User: The target is a bacterial glutaredoxin family protein: MDKKIKMYALSTCIYCQNAKAWFADKNIEYDCVDVDLLEEGKKFSVLKEIKEKVGMVSFPTIFIGDTVIKGYQPEHYKEALGL
The starting minibinder is: GKKYYERRFDVPLSDDRTLRITVFYADEDEPKDMFLMLELWENFKDGKRTTIPAYVVEVEDKEEIKELLEAIKKKDEEEIYKIVMRIFNRALSQ

Predicted structure:
Amino acid sequence: MDKKIKMYALSTCIYCQNAKAWFADKNIEYDCVDVDLLEEGKKFSVLKEIKEKVGMVSFPTIFIGDTVIKGYQPEHYKEALGL
Amino acid sequence: GKKYYERRFDVPLSDDRTLRITVFYADEDEPKDMFLMLELWENFKDGKRTTIPAYVVEVEDKEEIKELLEAIKKKDEEEIYKIVMRIFNRALSQ
């Protein structure tokens, strides 16, 4: 099964930039939401959504299929992707 | 419609490090819908960046929401800092 990758990030966060670079360097496509760039109402709804899925919210938070990975953790990304 | 606010409070830790507190809240009659974000900002040659994961918590205690809103209205930055750190210390100790 192809796994969908969704990243929630802040555009100015170095850990988020590192995660984005890791996926780009490996030519892995992913959807990214830079939460700090969202309109105010959308920002609230997204924060609420993330909190409901993962509890305490931190950035980056990356969903690979059904797996949730918090922070810049390349080894966990590889494991979730079966690499 | 519903109005949302962001209030930022920067606490300098050193010449090149700042603790940034951001309070997100809604303009409603009832005290609800509040998130707090804690970031460490550091200076780099290409601008400032956060160097730890940003942590966000929802404020779930109605009395703490009221307390923080009152401090924001008064522009009492020391009280804002005390309340925010109390909430984060509690959340991170769990």
How does it sit?

Expert: Binder strand 4 forms backbone hydrogen bonds with target loop residues T12, V57 and F59. Binder Y4, F24 and F35 gather around F44 on a target helix, while binder glutamates pair with target K43, K48 and K51. All structures and binding effects here are computed, not measured, and may be mistaken.

User: What happens with the binder substitutions Y4→R, E6→Q, Y25→W and T51→L together?

Expert: Y4 lies against target E40, G41 and F44, E6 pairs with target K43, Y25 grazes F44, and T51 meets target I14 and Y15. Predicted binding is weaker. R4 retains only F44, Q6 loses the salt bridge, and L51 shifts toward target L10, T12 and C13. No single substitution can be blamed.

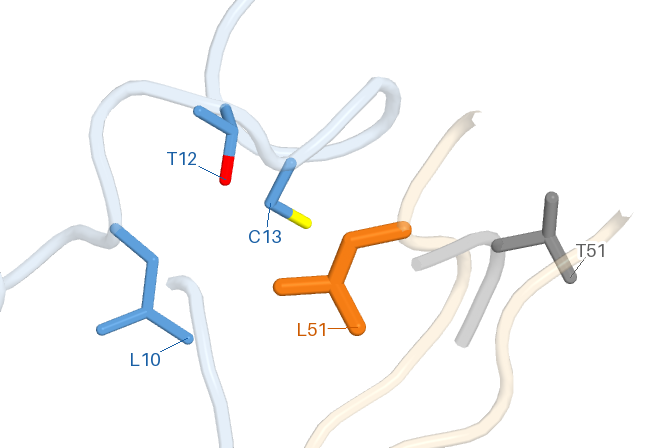
T51→L near target L10, T12 and C13, with the old binder laid onto the new pose (old side chain gray, new orange, target residues blue). Each close-up shows one of several predicted models, with close polar atoms joined by dashes; the discussion ignores those that don't recur across predictions.

User: And A91→V, in binder helix 2?

Expert: A91 just brushes target M56. Predicted affinity is essentially unchanged. Valine makes fuller contact with M56, apparently to little benefit.

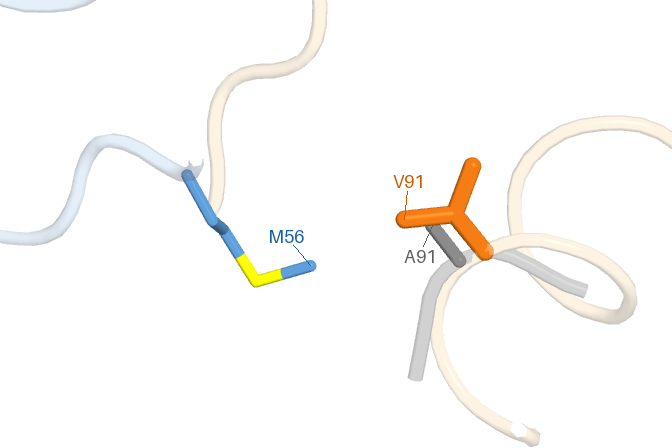
A91→V beside target M56.

User: What about Y25→E on strand 2?

Expert: Y25 has only glancing contact with target F44. The mutant is predicted to bind more weakly and has no reliable pose. So light a contact hardly explains that; perhaps the ring supports the binder's own fold.

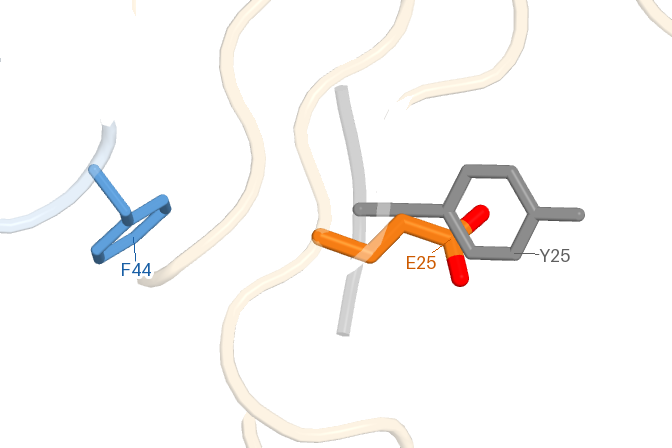
Y25→E near target F44.

User: And Y55→F on strand 4?

Expert: Y55 rests on target S58. Predicted binding holds steady. Phenylalanine keeps that contact, suggesting the hydroxyl is dispensable.

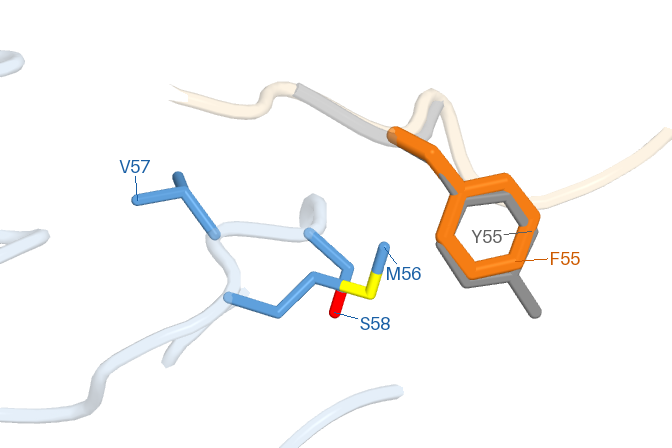
Y55→F with target M56, V57 and S58.

User: Suppose M34→N, I52→M, V56→F and A91→F come together?

Expert: V56 touches target V57 and bonds to its backbone; the others skim the target, M34 at F44, I52 at C13 and Y15, and A91 at M56. Predicted affinity is far lower, with no dependable pose. A ring at 56 might crowd the paired backbones, but this mutant cannot isolate that.

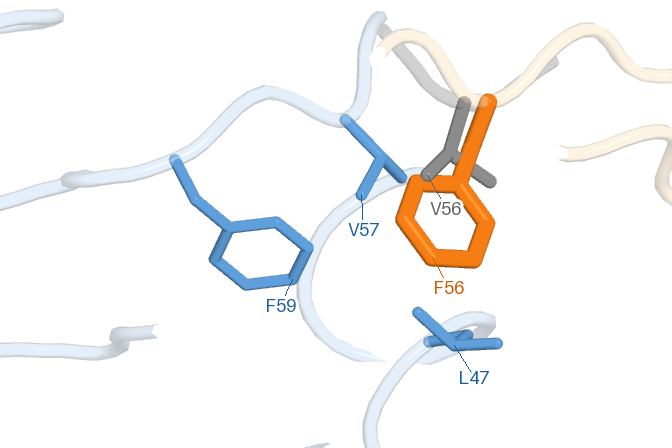
V56→F with target L47, V57 and F59.

User: What does F24→L do?

Expert: F24, on strand 2, presses against target K43, F44 and L47. The mutant is predicted to bind more tightly and becomes the best design so far. Leucine keeps K43 and F44 and trades L47 for E40, so a smaller, flexible hydrophobic group may fit this helix face better.

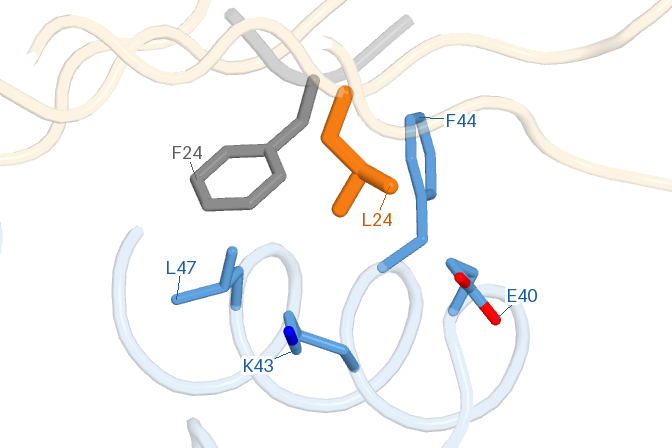
F24→L with target E40, K43, F44 and L47.

User: With L24 carried forward, what about E58→P?

Expert: E58, on strand 4, forms salt bridges with target K48 and K51. Predicted binding is weaker than for the best design so far. Proline touches K51 but cannot pair with either charge, which is the likely cost.

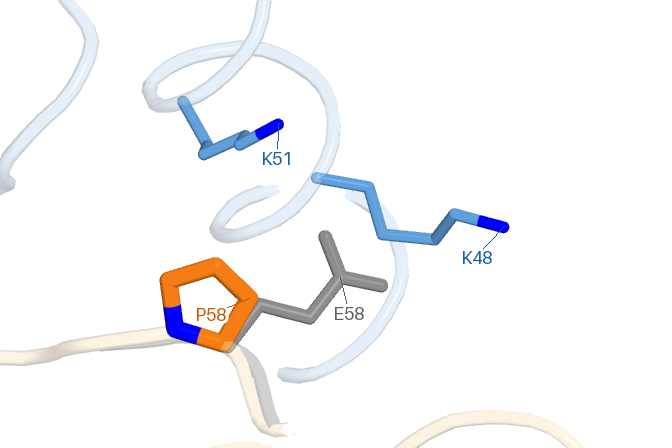
E58→P with target K48 and K51.

User: And Y55→K?

Expert: Y55 now leans on target M56 and S58. Predicted affinity stays about level. Lysine finds no lasting partner, and binder V56 loses its backbone bond while binder T50 gains bonds to target T12 and I14. Those shifts may offset each other, and the ring seems optional.

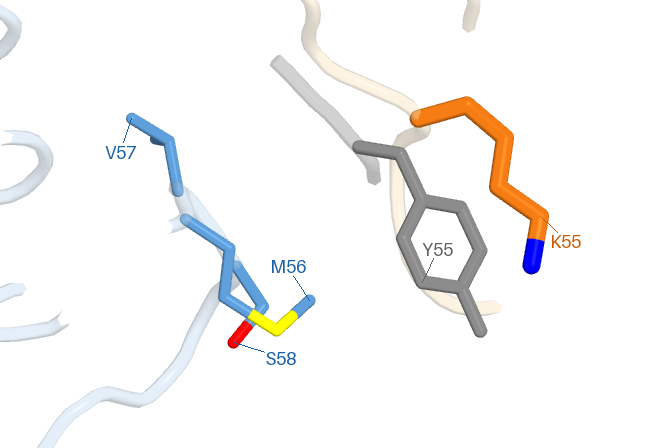
Y55→K with target M56, V57 and S58.

User: How about A54→G?

Expert: In this design A54, on strand 4, only grazes target L10, V57, S58 and F59. Predicted affinity is higher, making this the best design so far. G54 bonds to the backbone of target F59, and binder T51 gains a backbone bond to target T12. Removing the methyl probably lets the strand settle closer.

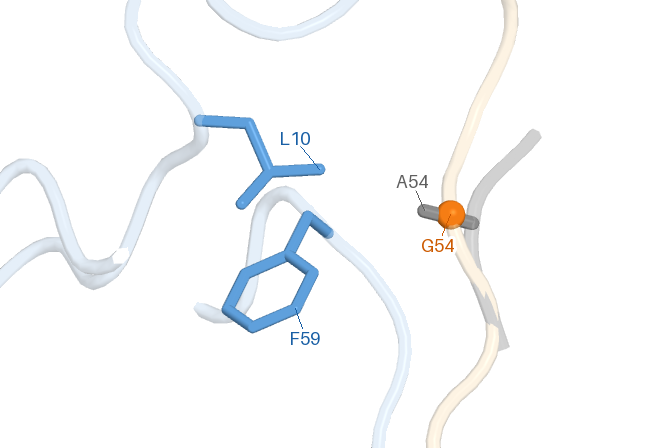
A54→G with target L10 and F59.

User: Keeping L24 and G54, what does E6→N do?

Expert: E6, on strand 1, pairs with target K43 but also touches the like-charged E40. The mutant is predicted to bind more weakly. Asparagine hydrogen-bonds to E40 but gives up the salt bridge, which seems to be worth more than relief from repulsion.

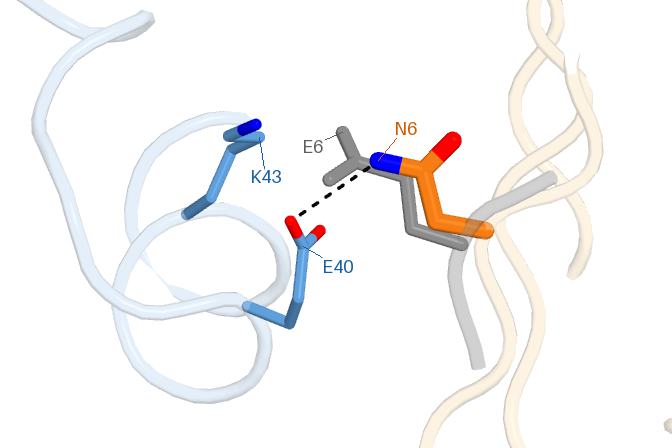
E6→N with target E40 and K43.

User: And V56→L?

Expert: V56 sits against target L47 and V57, bonded to the latter's backbone. Predicted binding is much weaker. Leucine keeps those contacts, yet elsewhere binder L24, M37 and E58 lose their packing against target E40, L10 and K48, respectively. The longer side chain may wedge the proteins apart.

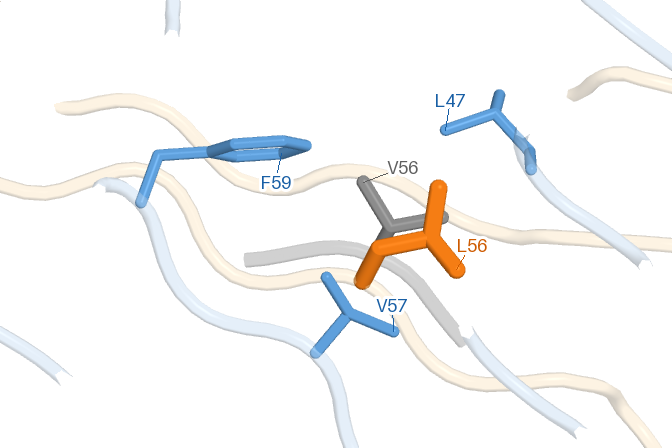
V56→L with target L47, V57 and F59.

User: What of Y4→H, I52→V, G54→Q and F88→L together?

Expert: Y4 covers target E40, G41 and F44, I52 meets target Y15, G54 bonds to target F59, and F88 has no regular partner. Predicted affinity is far lower, and the pose is uncertain. Glutamine could obstruct the close approach at 54, though the other substitutions may contribute.

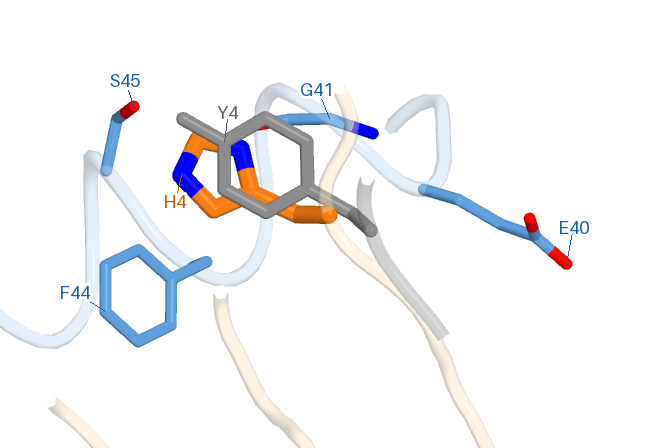
Y4→H with target E40, G41, F44 and S45.

User: And Y4→W, E6→S, Y25→W and V56→H?

Expert: Y4, E6 and, faintly, Y25 face the target helix around K43 and F44, while V56 meets target L47 and V57. The mutant is predicted to bind far more weakly, with no trustworthy pose. Removing the charge at 6 and enlarging 56 both echo earlier setbacks, but their shares cannot be separated.

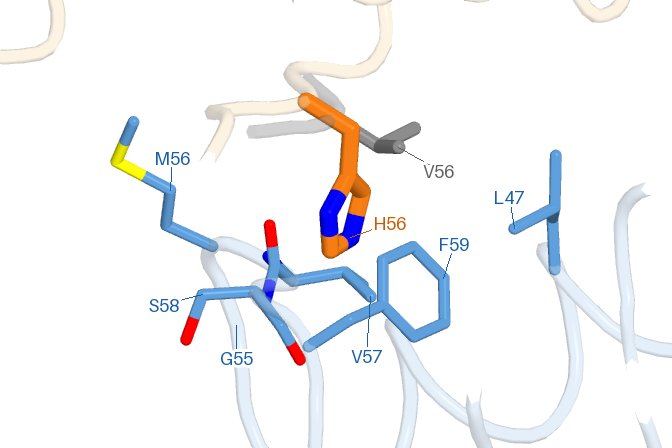
V56→H with target L47 and G55 through F59, the mutant laid onto the earlier design's pose.

User: What about L24→V?

Expert: L24 spans target E40, K43 and F44. Predicted binding is much weaker. Valine reaches only F44, and binder T51 loses its backbone bonds to target T12 and I14. Valine is probably too short to seat the binder on the helix.

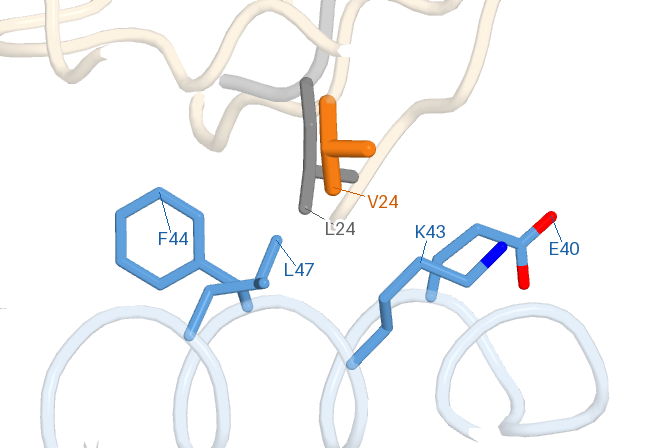
L24→V with target E40, K43, F44 and L47.

User: And V56→A?

Expert: V56 contacts target L47 and V57. The mutant is predicted to bind more tightly, so it is now the best design so far. Alanine lets go of L47 but keeps its contact and backbone bond with target V57. Together with the leucine result, this suggests that space here is tight.

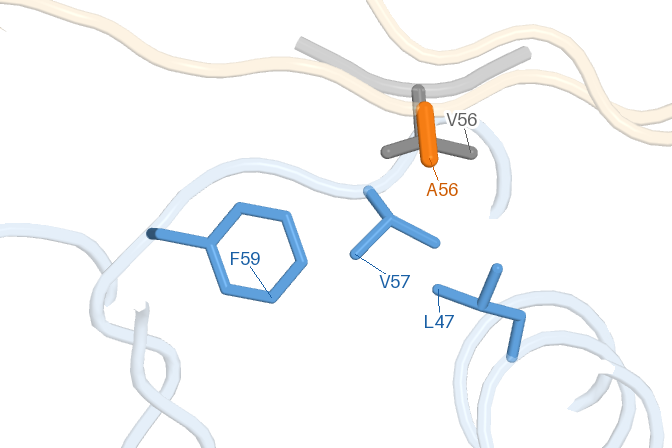
V56→A with target L47, V57 and F59.

User: With A56 also kept, what does T50→V do?

Expert: T50, on strand 4, lightly touches target T12. Predicted affinity is about the same, so threonine stays. V50 meets target C13 and makes backbone bonds to T12 and I14, but these new contacts bring no evident gain.

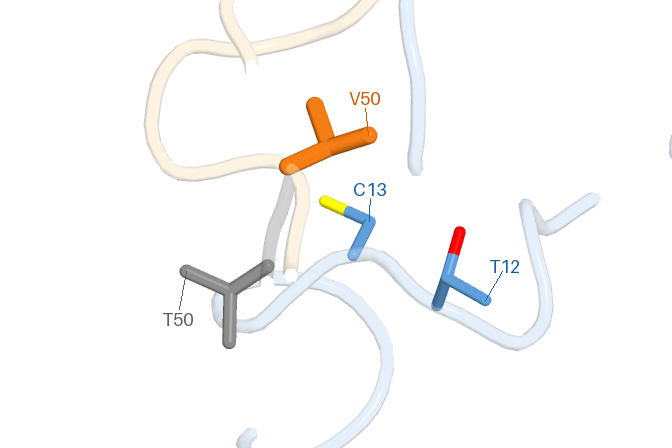
T50→V with target T12 and C13.

User: And E58→A?

Expert: E58 lies along target K48 and pairs with both K48 and K51. Predicted affinity is much lower. Alanine merely touches K51. As with proline, both salt bridges vanish, pointing to the negative charge as what matters.

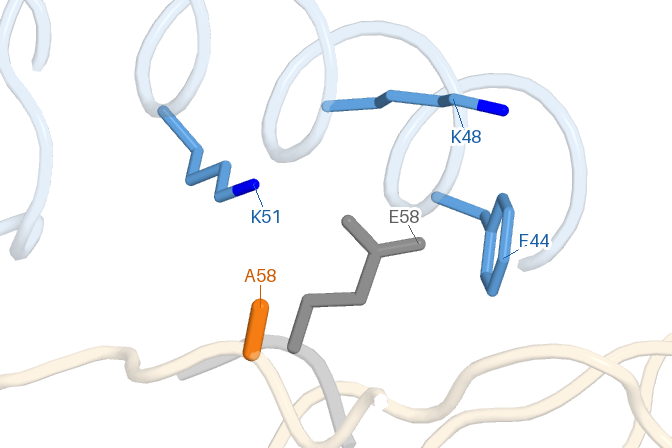
E58→A with target F44, K48 and K51.

User: What happens with L24→Q?

Expert: L24 fits against target E40, K43 and F44. Predicted binding is far weaker. Glutamine holds only K43; its polar tip is probably a poor partner for the F44 ring.

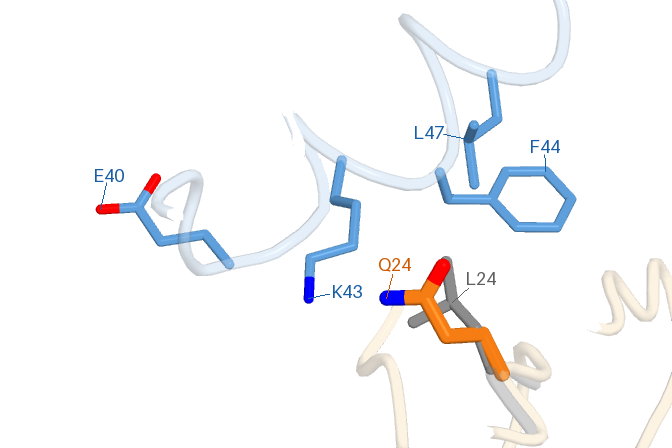
L24→Q with target E40, K43, F44 and L47.

User: And Y4→F, S14→P, T51→V and K73→R together?

Expert: Y4 rests on target E40, G41 and F44, while T51 touches target C13 and bonds to the T12 and I14 backbone. S14 and K73 have no consistent target contact. Predicted binding is stronger, giving a new best design so far. F4 keeps tyrosine's contacts, V51 keeps the bonds and adds packing against T12, and P14 and R73 still lack partners. More hydrophobic contact may help, but no substitution can be credited alone.

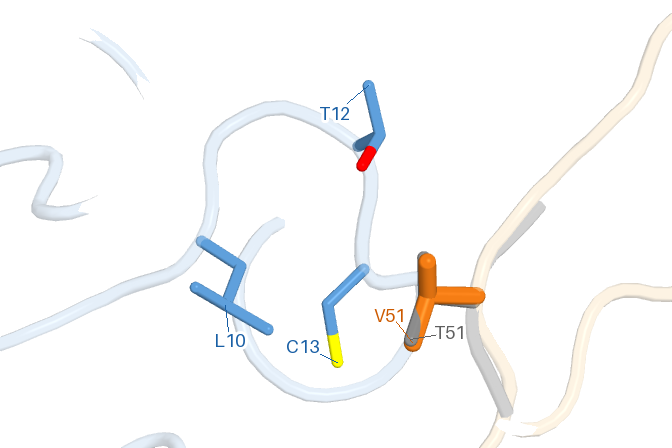
T51→V with target L10, T12 and C13.

User: Which design comes out best overall?

Expert: That mutant, which carries Y4→F, S14→P, F24→L, T51→V, A54→G, V56→A and K73→R. It is predicted to bind far more tightly than the start, and its modelled interface is confident.

Its sequence is: GKKFYERRFDVPLPDDRTLRITVLYADEDEPKDMFLMLELWENFKDGKRTVIPGYAVEVEDKEEIKELLEAIRKKDEEEIYKIVMRIFNRALSQ

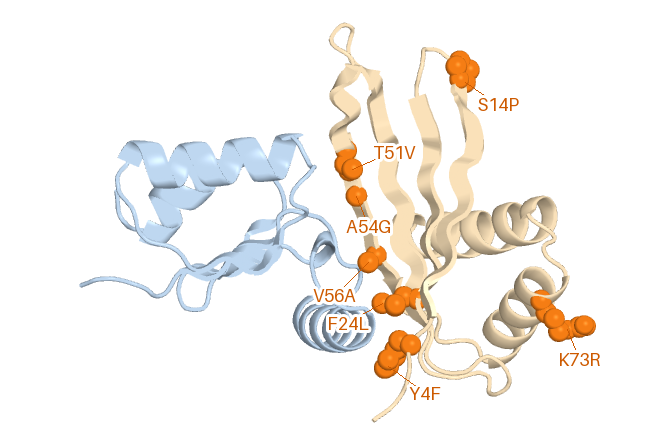
The final complex, with the target pale blue, the binder pale orange and side chains that differ from the start as orange spheres.

User: So what does this target want from a binder?

Expert: The predictions favor a strand that lies close to the target's loops, with binder positions 51, 54 and 56 bonding to the backbone at target T12, I14, F59 and V57. Glycine suits 54 and alanine suits 56, where extra bulk is best avoided.

Around target F44, they favor hydrophobic cover, with leucine at binder 24 and aromatic rings at 4 and 35 in the best design. Shorter valine or polar glutamine at 24 fares badly, and glutamate at 25 is also unfavorable.

They also favor keeping binder E58 opposite target K48 and K51, and binder E6 opposite target K43, so avoid neutralizing either. Binder positions 50, 55 and 91 seem more tolerant, and added contact alone does not ensure stronger predicted binding.